Side-chain replacements in a minibinder for diphosphoinositol polyphosphate phosphohydrolase 1

The target is diphosphoinositol polyphosphate phosphohydrolase 1: MMKLKSNQTRTYDGDGYKKRAACLCFRSESEEEVLLVSSSRHPDRWIVPGGGMEPEEEPSVAAVREVCEEAGVKGTLGRLVGIFENQERKHRTYVYVLIVTEVLEDWEDSVNIGRKREWFKIEDAIKVLQYHKPVQASYFETLRQGYSANNGTPVVATTYSVSAQSSMSGIR

The starting binder is: MSRPLTSEEEEAMKEYAKELVKDYSREEAIERLEEALEEIPNLHEQLEYELIDDLIELYDKAKAQ

A model of the two together, with the target as the first chain:
Amino acid sequence: MMKLKSNQTRTYDGDGYKKRAACLCFRSESEEEVLLVSSSRHPDRWIVPGGGMEPEEEPSVAAVREVCEEAGVKGTLGRLVGIFENQERKHRTYVYVLIVTEVLEDWEDSVNIGRKREWFKIEDAIKVLQYHKPVQASYFETLRQGYSANNGTPVVATTYSVSAQSSMSGIR
Amino acid sequence: MSRPLTSEEEEAMKEYAKELVKDYSREEAIERLEEALEEIPNLHEQLEYELIDDLIELYDKAKAQ
Repeated sequence: MMKLKSNQTRTYDGDGYKKRAACLCFRSESEEEVLLVSSSRHPDRWIVPGGGMEPEEEPSVAAVREVCEEAGVKGTLGRLVGIFENQERKHRTYVYVLIVTEVLEDWEDSVNIGRKREWFKIEDAIKVLQYHKPVQASYFETLRQGYSANNGTPVVATTYSVSAQSSMSGIR
Repeated sequence: MSRPLTSEEEEAMKEYAKELVKDYSREEAIERLEEALEEIPNLHEQLEYELIDDLIELYDKAKAQ
């Protein structure tokens, strides 16, 4: 039986996974640099901007809202990279490409919780995400393998998950 | 309107994470930590999300002892 939720803005799939959305916020259409935001609890750690989908909110709308709130950017929404599961935390995240066209100052999370942002080359983003956020590091797998944009992205969104039976090194 | 945890709430959650080692597996402990935070209204989502990671680390350290 699903438990009563005390936070009315959180949404869940039928299997109890929290619904989230995020963007890979690229500096340009070349997709060579991505924007990460700082952890407020550990300012030396980085994360991909994203968060919970609200009731009746489309995933693409949630992704754009979250990156505006957390990273202070707007842009052109691109392809769905995939649907990624964190089985340990029971989160399911829709991840989109966003090509940044506006960088806002004094954005919501900067003002409210001191969140910072920084551009990373893709290889460096993977490295800084790998230890604490391995599922988020996996958002970049096709980019890291040298996937050419001219090859076209597969038409079907792919669900990625980290199994609880896997090595613990990959669960974060 | 969202808010961070108070110092008292944060300390209570940290102690709870360590206590869970006695009776619960890692997966069960994570579920109970998330349940406890869900009962606290109006928390800032990313602060909650990041705190869970810290609480899991405390569980892991206590389990290894």

Every structure and binding change described here is a computer prediction, not a measurement.

What does E34N/E45N/E48I do to the starting binder, our first parent sequence?

Result: Predicted affinity falls sharply. In the parent, E34 on helix 2 pairs with target R89, while E45 and E48 on helix 3 pair with target K18 and R10. The variant has no reliable modelled pose. Losing these salt bridges is a plausible cause, but their shares cannot be separated.

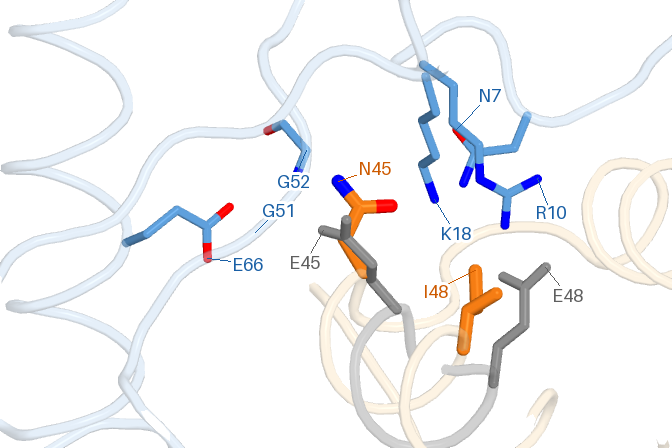
E45N and E48I near target R10 and K18, with old side chains gray, new ones orange and target residues blue. Each close-up shows one of several predicted models, with close polar atoms joined by dashes; a bond that most other predictions lack is treated as absent in the text.

How does Q46F/I52V, on helix 3, compare with the parent?

Result: The pair is predicted to be harmless, without a gain, so the parent stays. F46 gives up glutamine's hydrogen bonds to target G50 and E70 and rests against target S40 and R115, suggesting those bonds are dispensable. V52 meets target R89 as isoleucine did.

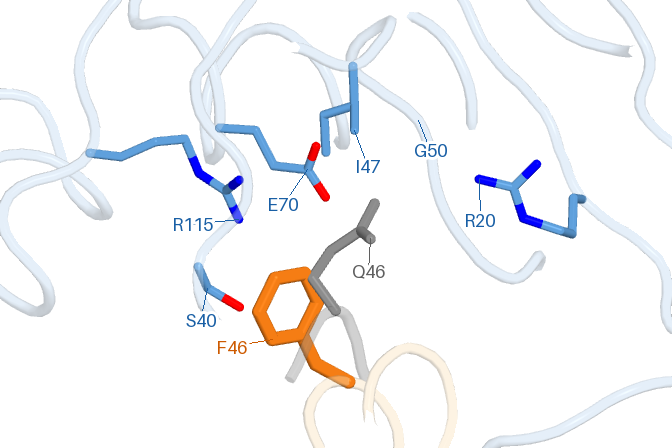
Q46F among target S40, G50, E70 and R115.

What happens with E50Q, on helix 3?

Result: The predicted effect is strongly negative. E50 lies against target S39 and R41 and hydrogen-bonds to the backbone of target S40 and R41. The variant cannot be placed with confidence. Since glutamine is nearly the same size, this loop probably needs a carboxylate to accept its backbone hydrogen bonds.

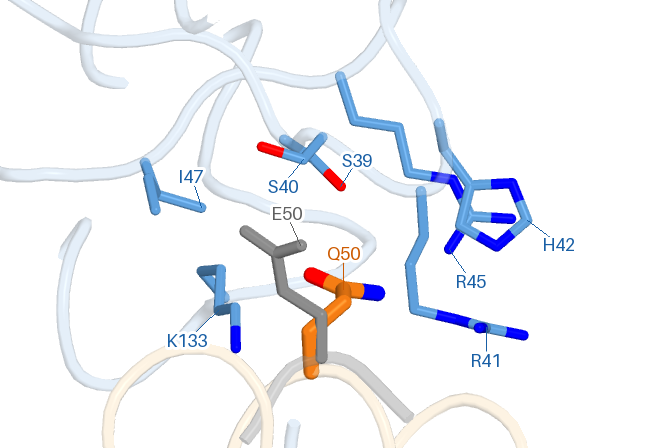
E50Q, laid onto the parent's pose, beside target S39, S40 and R41.

What is the effect of E10W, on helix 1?

Result: The replacement is predicted to be harmful. E10 forms a salt bridge with target R41. Tryptophan can stack on arginine but cannot balance its charge, which may explain the loss, although the new pose is uncertain.

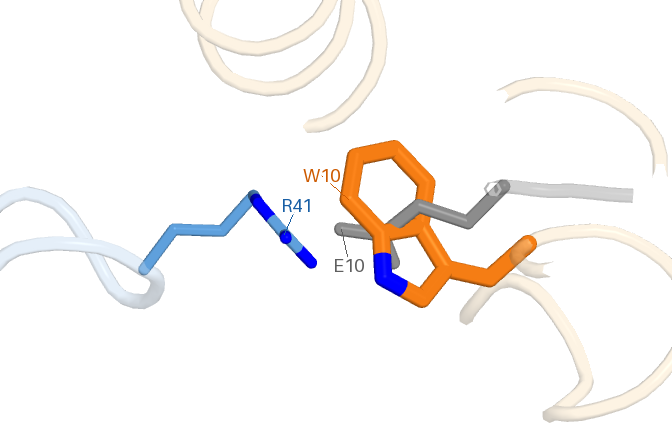
E10W beside target R41.

How does the design E34Y/D54Y fare?

Result: Predicted affinity drops steeply, and no dependable pose emerges. The parent's E34 pairs with target R89, while D54 on helix 3 pairs with target R41 and hydrogen-bonds to target H42. Bulky, neutral rings probably suit these basic partners poorly, though either replacement could be responsible.

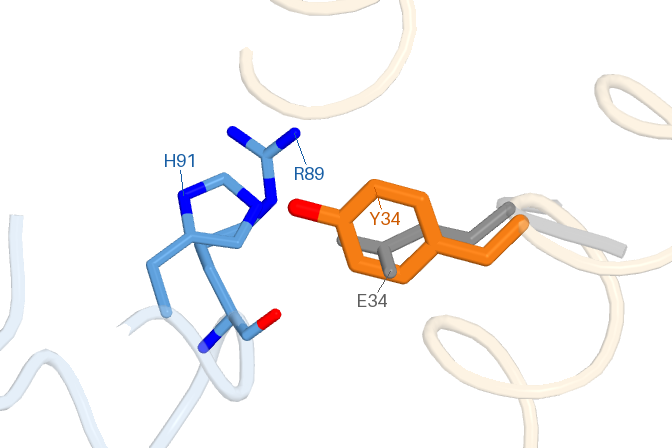
E34Y, laid onto the parent's pose, near target R89 and H91.

What follows from E50L/L51A?

Result: The predicted effect is large and negative. Leucine cannot make E50's hydrogen bonds to the target backbone, and alanine offers less surface than L51 laid against target R41. The pose is unresolved, but E50Q suggests that losing the carboxylate could be enough.

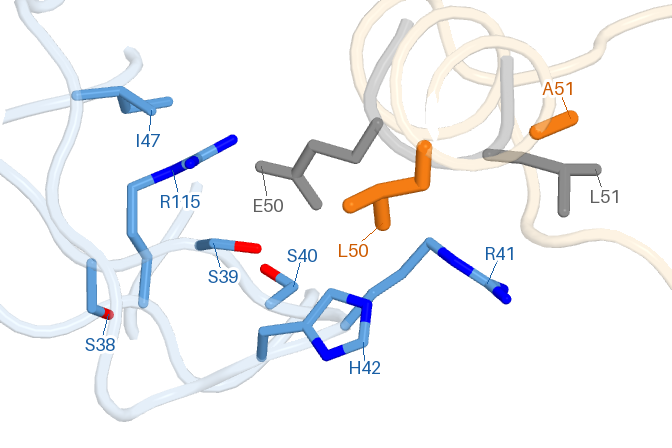
E50L and L51A, laid onto the parent's pose, by target S39, S40 and R41.

What does E38A/Q46S do?

Result: The pair is predicted to be helpful, and this design becomes the parent sequence. On helix 2, A38 still touches target R10 but loses glutamate's salt bridge to it and hydrogen bond to target Y12. S46 trades bonds to target G50 and E70 for bonds to target S40 and R115.

The binder shifts, bringing its M1 against target L4 and pairing its E31 with target K90. The smaller side chains may let it settle better, but neither can be credited alone.

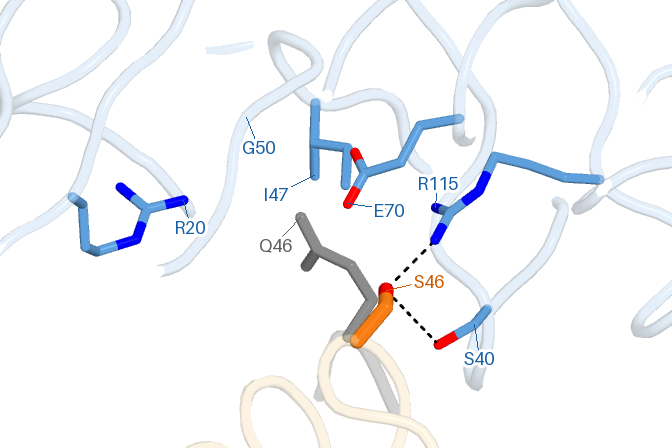
Q46S among target S40, G50, E70 and R115.

How does M1I/I30E/E34D compare with this parent?

Result: Predicted affinity falls a long way, with no trustworthy pose. In the parent, the terminal M1 touches target L4, and I30 on helix 2 lies against target E88. Glutamate at 30 could repel E88, while the shorter D34 might struggle to reach target R89.

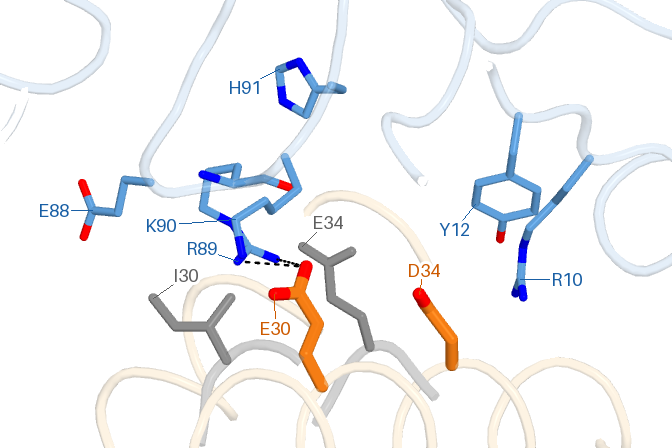
I30E and E34D near target E88 and R89.

What happens with R26I, on helix 2?

Result: The predicted effect is negative. R26 forms a salt bridge with target E88, whereas I26 makes no lasting contact. The binder shifts and its E45 leaves target G51, so the bridge may help hold the whole binder in position.

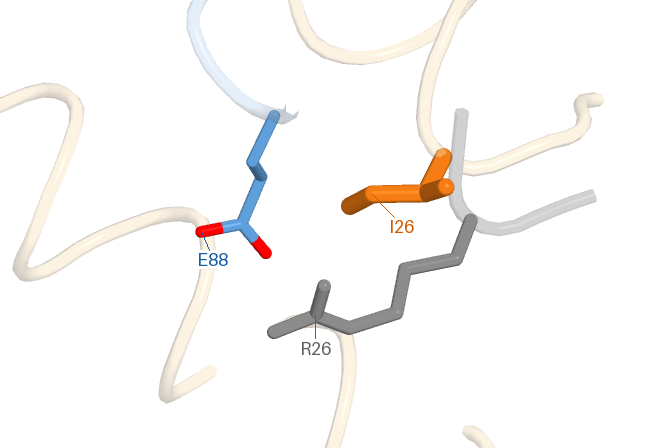
R26I beside target E88.

What is the effect of E50L/I52S?

Result: This design is predicted to be very harmful, and its pose is uncertain. Leucine removes E50's hydrogen bonding to target S39, S40 and R41, and serine removes the hydrophobic surface I52 set against target R89. The change at 50 could account for the loss, so little is learned about serine.

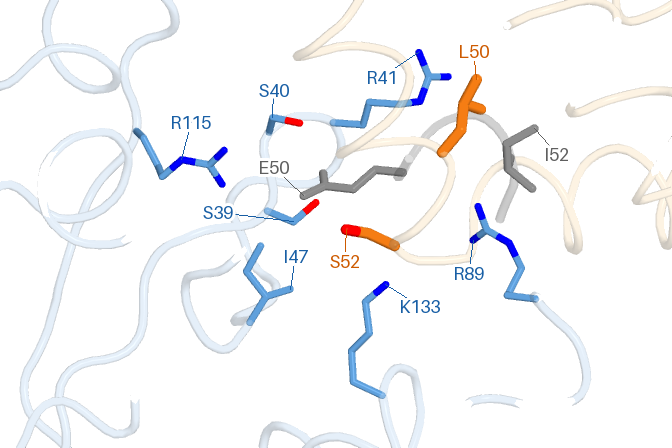
E50L and I52S, laid onto the parent's pose, near target S40, R41 and R89.

How does I30M/Y49D/L51M fare?

Result: Predicted affinity rises, and all three replacements pass into the parent sequence. M30 reaches target R89 as well as E88. On helix 3, Y49 lay against target R89 and H91; D49 instead forms a salt bridge with R89 and keeps the backbone hydrogen bond to it. M51 rests on target R41 as leucine did. Better charge pairing and packing around R89 may explain the gain, but no replacement is tested separately.

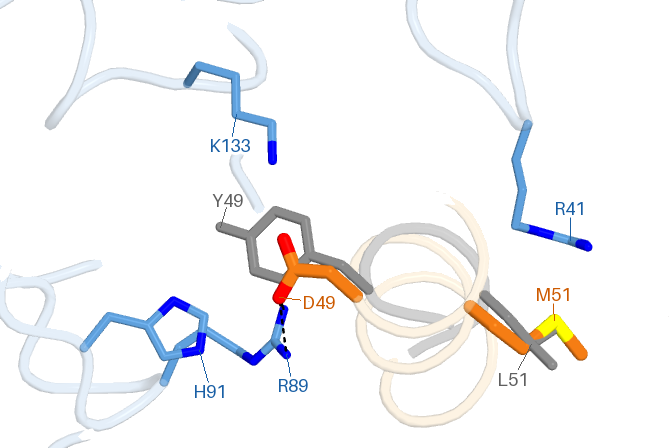
Y49D and L51M near target R41, R89 and H91.

What follows from L47I, on helix 3?

Result: The replacement is predicted to be helpful and joins the parent sequence. L47 lay against target S40 and R41. I47 keeps the R41 contact, and its backbone now hydrogen-bonds to S40. Branching nearer the backbone may seat the helix better against this loop, even though binder E31 loses its bridge to target K90.

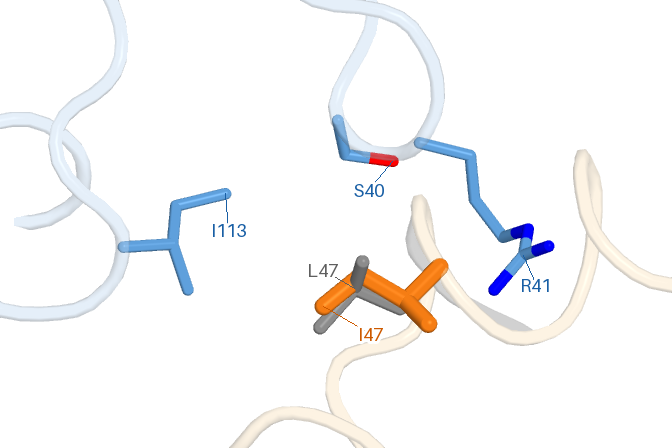
L47I beside target S40 and R41.

What does E48D do?

Result: Predicted affinity falls sharply. D48 retains the salt bridge with target R10, but the binder shifts and its S46 loses a backbone hydrogen bond to target S40. The shorter acid may reach R10 only by pulling helix 3 out of place.

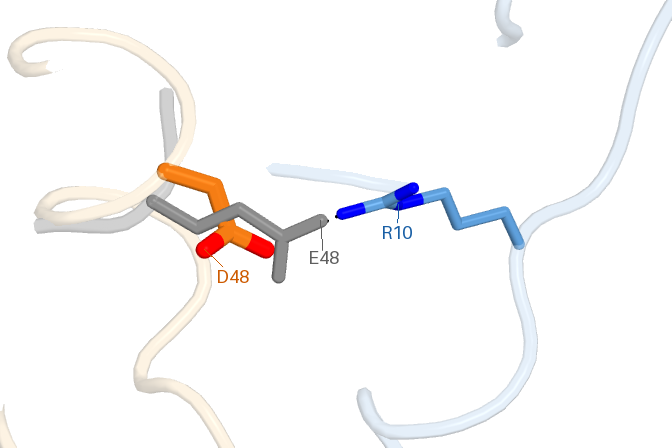
E48D beside target R10.

How does E34I/E48M compare with the parent?

Result: The predicted effect is strongly negative. The salt bridges to target R89 and R10 both disappear: I34 has no stable partner, and M48 only grazes R10. The backbones of binder S46 and I47 also let go of target S40. Hydrophobic side chains seem poor substitutes here, though the two effects cannot be separated.

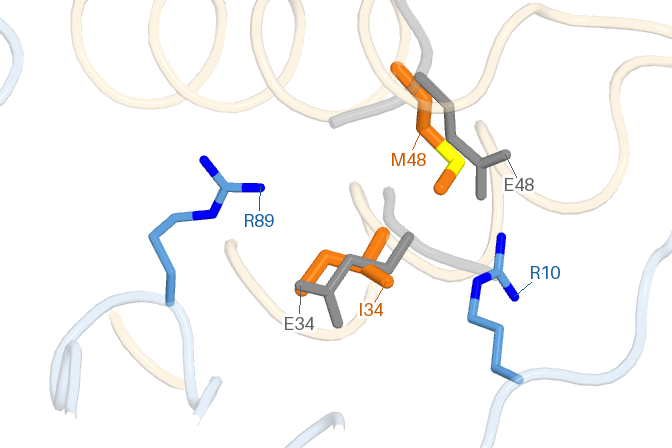
E34I and E48M near target R89 and R10.

What happens with S2K/I52V?

Result: The predicted effect is neutral, and the parent is kept. Position 2, in the terminal loop, only brushes target N112 as either serine or lysine. Valine again preserves the contact with target R89, which probably leaves the interface much as it was.

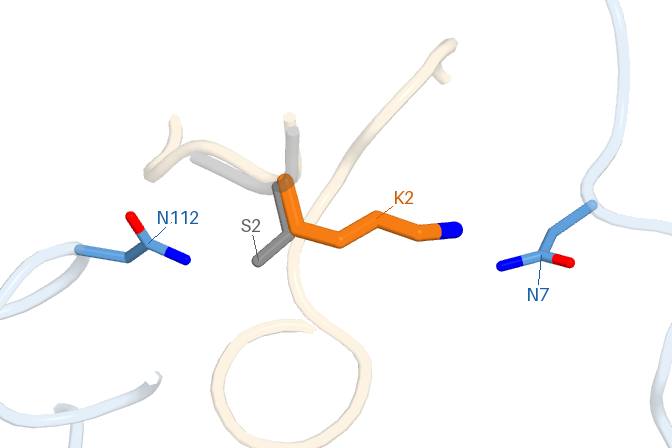
S2K near target N7 and N112.

What is the effect of D54T?

Result: The replacement is predicted to be very harmful. D54's salt bridge with target R41 becomes a hydrogen bond, and its contacts with target H42 vanish. Binder S46 and I47 lose their backbone bonds to target S40, and a new bridge from binder D49 to target K18 does not compensate. The acid appears to secure this target loop.

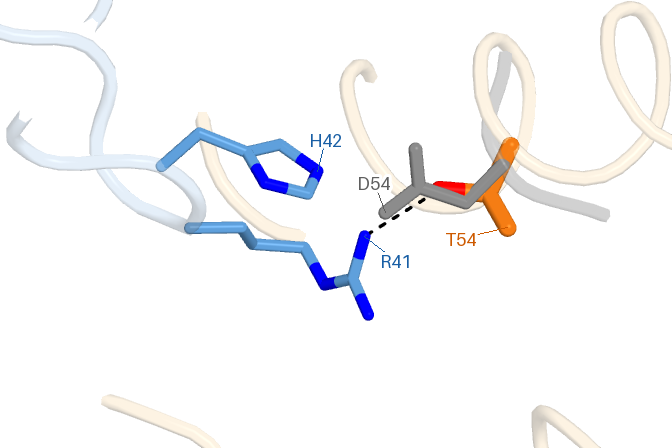
D54T beside target R41 and H42.

How does E48Q/I52V fare?

Result: Predicted affinity is essentially unchanged, so the parent stays. Q48 hydrogen-bonds to target R10 in place of the salt bridge, V52 still meets target R89, and binder D49 gains a bridge to target K18. Set beside E48D and the designs with hydrophobic residues at 48, this suggests that length and a polar tip matter more than charge.

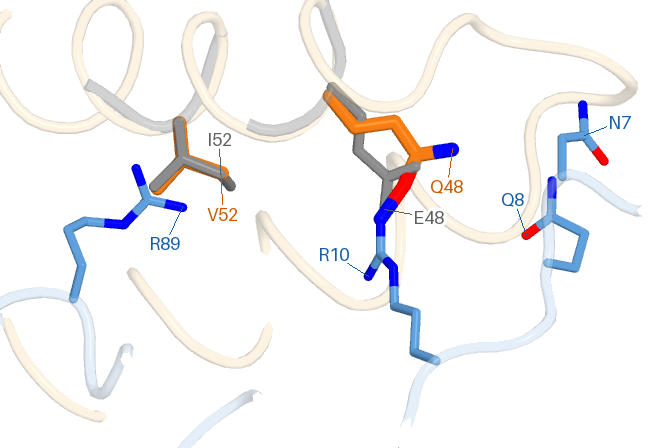
E48Q and I52V near target R10 and R89.

The best design carries I30M/E38A/Q46S/L47I/Y49D/L51M. It has a confidently modelled interface and is predicted to bind far better than the starting binder.

Its sequence is: MSRPLTSEEEEAMKEYAKELVKDYSREEAMERLEEALAEIPNLHESIEDEMIDDLIELYDKAKAQ

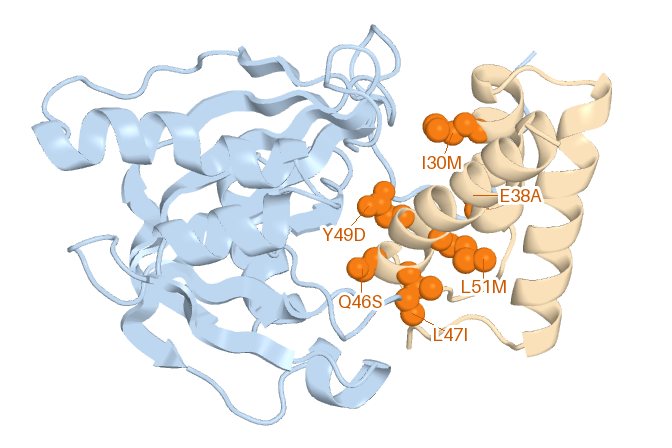
The final complex, with the target pale blue, the binder pale orange and side chains that differ from the start as orange spheres.

The predictions favor a binder whose helix 3 grips the target loop from S39 to H42. The clearest needs are glutamate at 50, aspartate at 54 and a long polar side chain, glutamate or glutamine, at 48 for target R10. Serine at 46 and isoleucine at 47 sit well against target S40. From the other helices, E10 pairs with target R41 and R26 with target E88.

Around target R89, the favored design combines the acids E34, D49 and D53 with hydrophobic residues at 30 and 52, where valine appears to serve as well as isoleucine. Evidence for E34 and D49 comes only from combined replacements, and D53 is untested. The predictions argue against neutralizing 50 or 54, shortening 48, or trading the charged residues at 10 and 26 for hydrophobic ones. Keeping a salt bridge is not enough if the helix loses its fit against target S40.